Shaping a nanobody against bacterial acylphosphatase

How does a binder grip a surface that mixes positive charge, exposed aromatic rings and bare backbone? This site on a bacterial acylphosphatase offers all three: its helices carry arginines and tryptophans, and a neighbouring loop is rich in glycine and proline. Each contact must repay the cost of displacing water.

The target: MPEPTERLEAVVTGRVQGVGFRRYVARWARRLALAGWVRNEPDGSVRLVAEGDRAALDRLTRLLWGGPPTADVEAVQGDRGPTEGEGGFRIDR

The starting nanobody: QVQLVESGGGLVQAGGSLRLSCAASGSISNIKFLGWYRQAPGKQRELVAAIVRSGKLLYADSVKGRFTLSRDNAKNTVYLQMNSLKPEDTAVYYCNVDTDDPYWGQGTQVTVSS

Folding the sequences together gives this model.
């Protein structure tokens, strides 16, 4: 039985903008063969979508808690669901 | 190459305590995530407790107030003190360290009898 890919939708809060967080997410997402995007939100959070296998999404979630050295992550809120057909991984601003 | 060795599992009556240890062989730098997961038969592996890069401690809601995560950097070891154990805590407990690469221990069985 083939394992379907999943979609992670996540919001990361804390001191996470202006600290290289989006580049960090994009670097890891690409290494993990995940498709999706990451962006800064007006409220100071970082939002991302990633699609791929479950193990890769689990790894990315742990990496979000780590962040780049200059970040201070307070919370990671994430939901899983079916894929919506993301292509490549991009920084969406 | 880093190897993680868990110890301290075993059989204990409900209400009892255990202390799990996870010792790392070799030098570990740039730790992004360090903690414990558990997996009961027929269930998905779940996070129990972790120390993230900032030093913040995370605990699953089901263990808050009963479990305490700590580490001894001089011994390159992380501990999970588990108090007020319940049969629901029965699982294989795995140590996890994430750097640029993920590392997992082989697991240690914890069994809590009523």
């Amino acid at each position: 039985m083939p394992e379907p890919t999943e979609r992670l939708e996540a919001v990361v809060t804390g001191r996470v903008q202006g600290v290289g967080f989006r580049r960090y997410v994009a670097r890891w997402a690409r290494r993990l063969a995940l498709a999706g995007w990451v962006r800064n939100e007006p409220d100071g959070s970082v939002r991302l979508v990633a699609e791929g296998d479950r193990a890769a999404l689990d790894r990315l979630t742990r990496l979000l808690w780590g962040g780049p050295p200059t970040a201070d992550v307070e919370a990671v809120q994430g939901d899983r669901g079916p894929t919506e057909g993301e292509g490549g991984f991009r920084i969406d601003r | 190459q880093v190897q993680l060795v868990e110890s301290g599992g075993g059989l204990v009556q409900a209400g009892g305590s255990l202390r799990l240890s996870c010792a790392a062989s070799g030098s570990i730098s740039n730790i992004k995530f360090l903690g414990w997961y558990r997996q009961a038969p027929g269930k998905q592996r779940e996070l129990v407790a972790a120390i993230v890069r900032s030093g913040k401690l995370l605990y699953a809601d089901s263990v808050k107030g009963r479990f305490t995560l700590s580490r001894d950097n001089a011994k390159n070891t992380v501990y999970l003190q588990m108090n007020s154990l319940k049969p629901e805590d029965t699982a294989v407990y795995y140590c996890n360290v994430d750097t640029d690469d993920p590392y997992w221990g082989q697991g240690t069985q914890v069994t809590v009898s009523s």

All structures and binding effects here come from computation, not from experiment. Numbering runs sequentially along each chain, not by an antibody scheme. Each mutant is built on and compared with the template, the best design so far.

Q: What comes of changing the binder's phenylalanine 33 to tryptophan in CDR1 and proline 102 to serine in CDR3?

A: Predicted affinity increases, and both mutations enter the template. Trp33 rests against the target's Arg62 and Trp65, as the smaller ring did. Ser102 retains proline's contact with target Arg59 and adds a hydrogen bond to Arg62. The binder's Asn96 gains a hydrogen bond to Arg62 and its Asp100 backbone one to target Arg31, while framework Tyr37 loses contact with Arg62. Neither mutation can be credited alone.

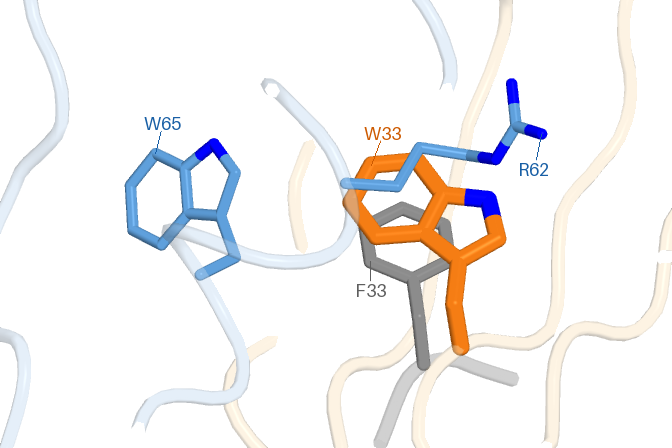
Phenylalanine 33 to tryptophan beside Arg62 and Trp65, with the old side chain gray, the new one orange and target residues blue. Throughout, dashed lines are the polar contacts of just the one model drawn; the discussion ignores those that don't recur across predictions.

Q: How does aspartate 98 to glutamine, in CDR3, fare?

A: It brings a large predicted loss. Asp98 forms a salt bridge with the target's Arg62, whereas the mutant cannot be placed reliably on the target. Glutamine can hydrogen-bond but is neutral, so the missing charge is a likely cause.

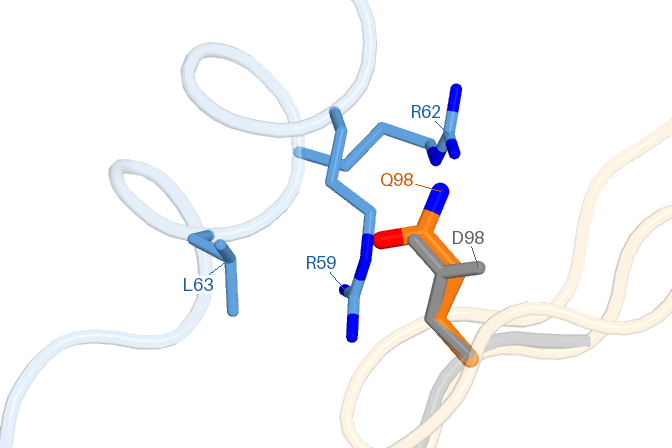
Aspartate 98 to glutamine, overlaid on the template's pose near target Arg59, Arg62 and Leu63.

Q: What about leucine 58 to alanine in CDR2, with aspartate 98 to tryptophan?

A: This mutant scores far below the template and has no dependable binding pose. Alanine trims a side chain that touches target Trp65, and tryptophan replaces the acid paired with Arg62. Either could be responsible.

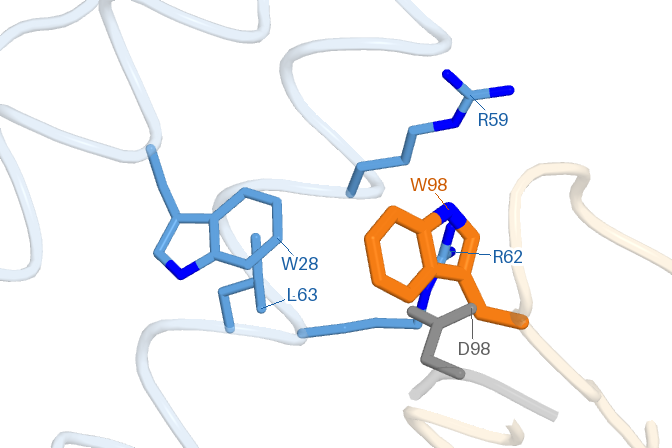
Aspartate 98 to tryptophan near target Trp28, Arg59, Arg62 and Leu63.

Q: What follows from lysine 56 to glutamate in CDR2, with asparagine 96 to glutamine in CDR3?

A: The modelled interaction gets much weaker, and the binder's placement becomes uncertain. One mutation reverses a charge beside target Trp65, not far from the acidic Glu74. The other lengthens the amide that hydrogen-bonds to Arg62. Their effects cannot be separated.

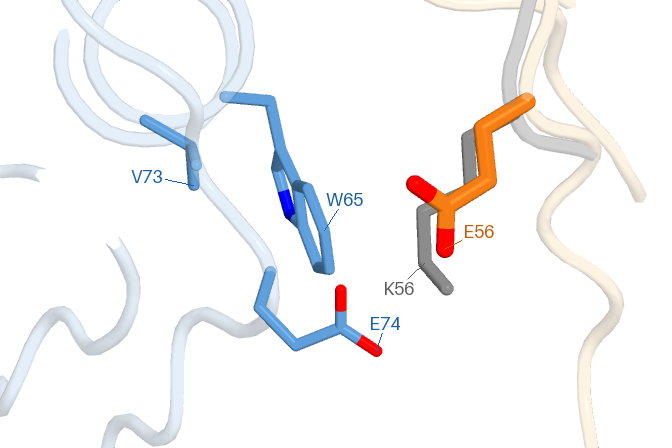
Lysine 56 to glutamate, overlaid on the template's pose near target Trp65, Val73 and Glu74.

Q: And asparagine 96 to lysine, by itself?

A: Predicted affinity decreases sharply, with no trustworthy pose. Asn96 can accept a hydrogen bond from target Arg62. Lysine cannot, and its length and positive charge probably suit that arginine poorly.

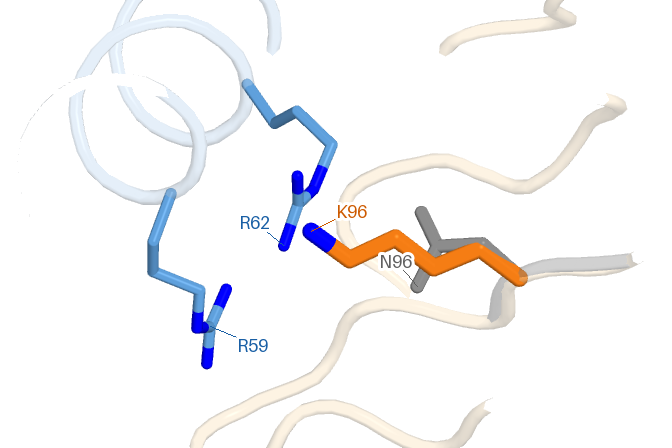
Asparagine 96 to lysine, overlaid on the template's pose near target Arg59 and Arg62.

Q: What does aspartate 98 to glutamate do?

A: It yields a predicted gain and is carried forward. Aspartate pairs with target Arg62; glutamate packs against and forms salt bridges with both Arg59 and Arg62. The extra methylene apparently supplies useful reach, although the binder's Ser102 gives up its hydrogen bond to Arg62.

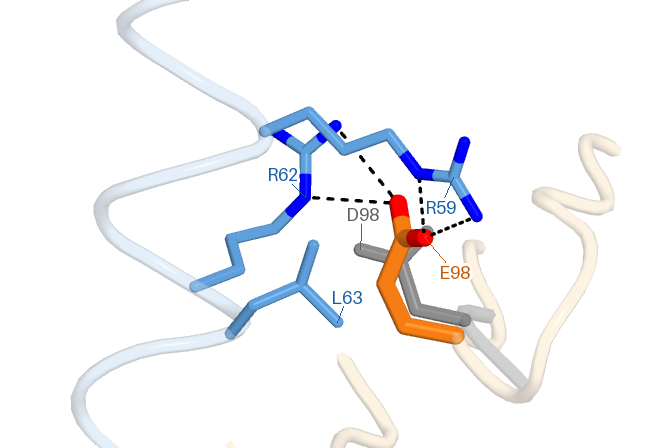
Aspartate 98 to glutamate near target Arg59, Arg62 and Leu63.

Q: How does valine 52 to isoleucine, in CDR2, compare?

A: The modelled interaction gets stronger, so Ile52 joins the template. Both side chains lie against target Trp65, and the larger may cover its ring better. The binder's neighbouring Arg53 also gains packing against target Pro68 and Pro69.

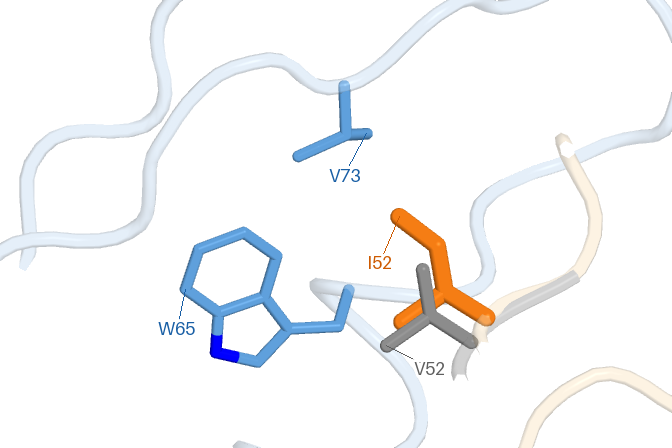
Valine 52 to isoleucine near target Trp65 and Val73.

Q: What is the effect of lysine 32 to tyrosine in CDR1?

A: Predicted affinity is essentially unchanged, and Lys32 stays. Either side chain touches target Tyr24, Trp28 and Leu63, suggesting that lysine's carbon chain serves about as well as a ring. The binder's Thr99 gains a backbone hydrogen bond to Arg59, but its Arg53 loses the hydrogen bond to Gly66 and the packing against Pro68.

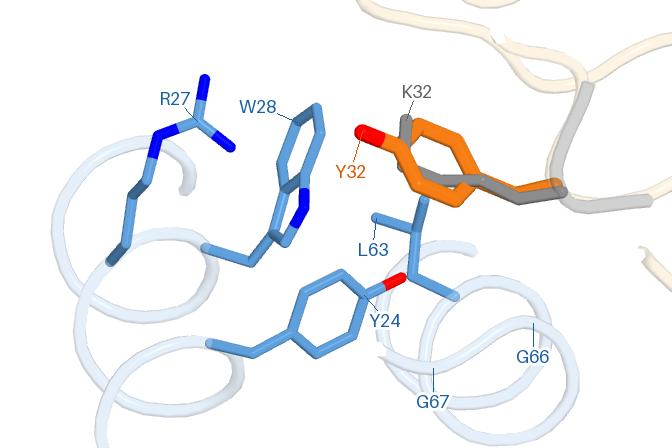
Lysine 32 to tyrosine near target Tyr24, Trp28 and Leu63.

Q: Where does lysine 56 to arginine land?

A: It scores level with the template and is not adopted. Lysine only grazes target Trp65, Val73 and Glu74, while arginine forms salt bridges with Asp72 and Glu74 and hydrogen-bonds to the Val73 backbone. The contacts do not explain why this brings no benefit.

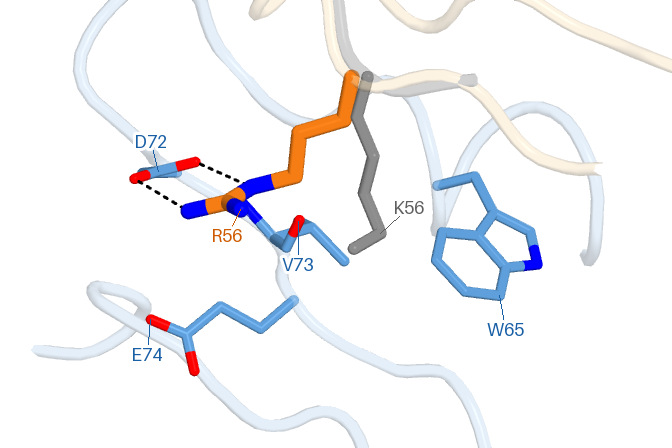
Lysine 56 to arginine near target Trp65, Asp72, Val73 and Glu74.

Q: What happens with leucine 58 to phenylalanine?

A: Predicted affinity decreases. Leucine sits against target Trp65, but phenylalanine finds no lasting contact, and the binder's Tyr37 loses a hydrogen bond it makes to Arg62 in the current template. The rigid ring may fit less well than a branched chain.

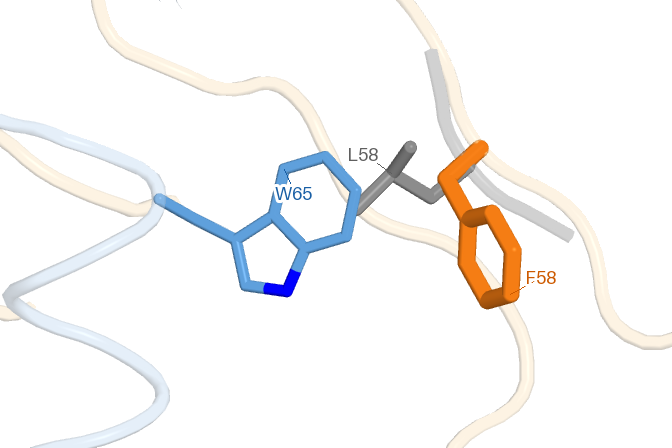
Leucine 58 to phenylalanine near target Trp65.

Q: How does arginine 53 to leucine, in CDR2, perform?

A: The predicted loss is large. Arg53 hydrogen-bonds to the backbone of target Gly66 and Gly67 and packs against Gly66, Pro68 and Pro69. Leucine, with no side-chain donor, merely brushes this loop. The binder's Lys32 also loses contact with Leu63.

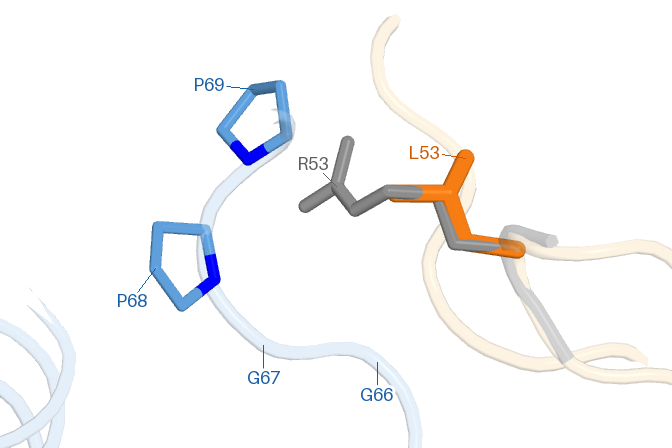
Arginine 53 to leucine near target Gly66, Gly67, Pro68 and Pro69.

Q: And arginine 53 to lysine?

A: This scores below the template. Lysine hydrogen-bonds to the backbone of target Gly66, Gly67 and Pro68, and the binder's Lys56 gains a hydrogen bond to the Glu74 backbone. Arginine's packing disappears, however, suggesting that its flat guanidinium group offers more than charge and donors.

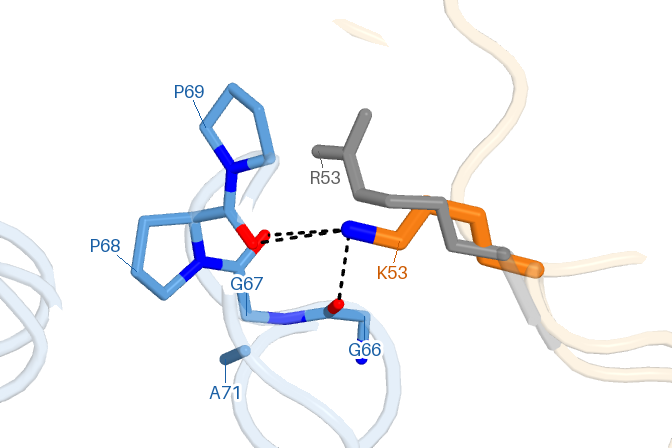
Arginine 53 to lysine near target Gly66, Gly67, Pro68 and Pro69.

Q: What about arginine 53 to glycine?

A: The modelled interaction gets far weaker. Without a side chain, the position loses both its hydrogen bonds and its packing on the target loop. The binder's Lys56 again reaches the Glu74 backbone, evidently without compensating.

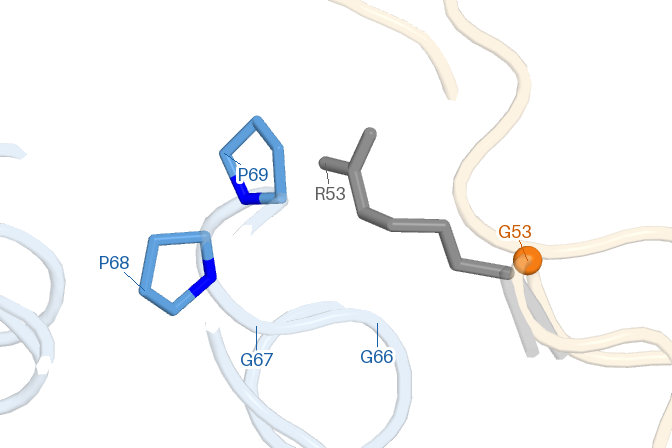
Arginine 53 to glycine near target Gly66, Gly67, Pro68 and Pro69.

Q: What results from glutamate 98 to glutamine?

A: Predicted affinity falls steeply, and no convincing pose emerges. Glutamine is nearly the same shape but cannot form glutamate's salt bridges with target Arg59 and Arg62, which points to charge as the requirement.

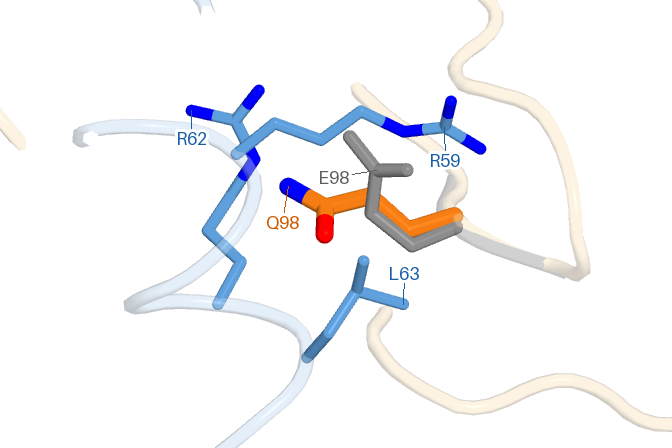
Glutamate 98 to glutamine, overlaid on the template's pose near target Arg59, Arg62 and Leu63.

Q: How does asparagine 96 to tryptophan turn out?

A: It scores far below the template. The ring touches target Arg62, but asparagine's hydrogen bond is gone. Taken with the earlier mutants here, this suggests that the position needs a compact polar group.

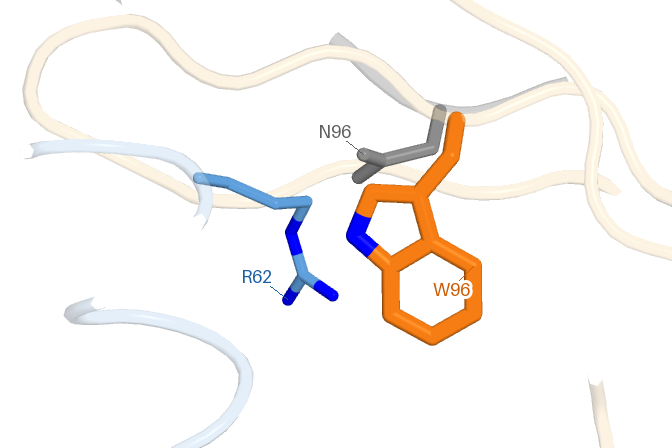
Asparagine 96 to tryptophan near target Arg62.

Q: What do serine 54 to aspartate and lysine 56 to tyrosine, both in CDR2, do?

A: Together they cause a large predicted loss. Ser54 lightly touches target Asp72, whereas aspartate makes no stable contact, perhaps because like charges repel. Tyr56 packs against Trp65, which lysine only skims, but the binder's Arg53 loses its packing against Pro68. Neither mutation can be blamed alone.

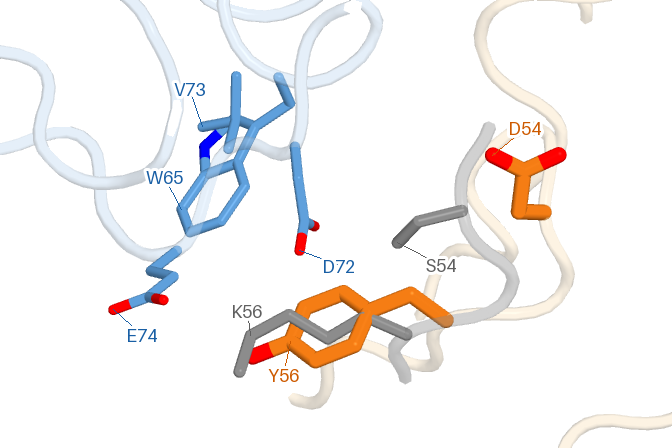
Serine 54 to aspartate and lysine 56 to tyrosine near target Trp65, Asp72, Val73 and Glu74.

The best design carries Trp33, Ile52, Glu98 and Ser102. Its predicted binding is far stronger than the starting nanobody's, and its interface is modelled with confidence.

Its sequence: QVQLVESGGGLVQAGGSLRLSCAASGSISNIKWLGWYRQAPGKQRELVAAIIRSGKLLYADSVKGRFTLSRDNAKNTVYLQMNSLKPEDTAVYYCNVETDDSYWGQGTQVTVSS

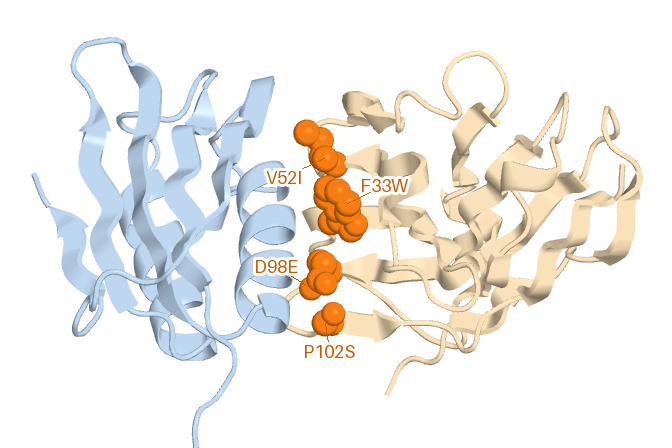
The final complex, with the target pale blue, the binder pale orange and side chains that differ from the start as orange spheres.

The predictions favor a binder that answers the target's arginines with oxygen. Position 98 needs an acid, preferably glutamate, to span Arg59 and Arg62. Position 96 suits a compact asparagine, which joins Tyr37 in hydrogen-bonding to Arg62, while the binder's Asp101 pairs with Arg31. Target Trp65 is best met by fitted hydrophobic side chains: Ile52 and Leu58, alongside Trp33, which was only tried together with Ser102. The target's glycine and proline loop prefers arginine at 53, for both backbone hydrogen bonds and packing. Position 32 accepts lysine or tyrosine, and 56 lysine or arginine. The models argue against neutralizing 98, enlarging 96, replacing Arg53 or putting phenylalanine at 58.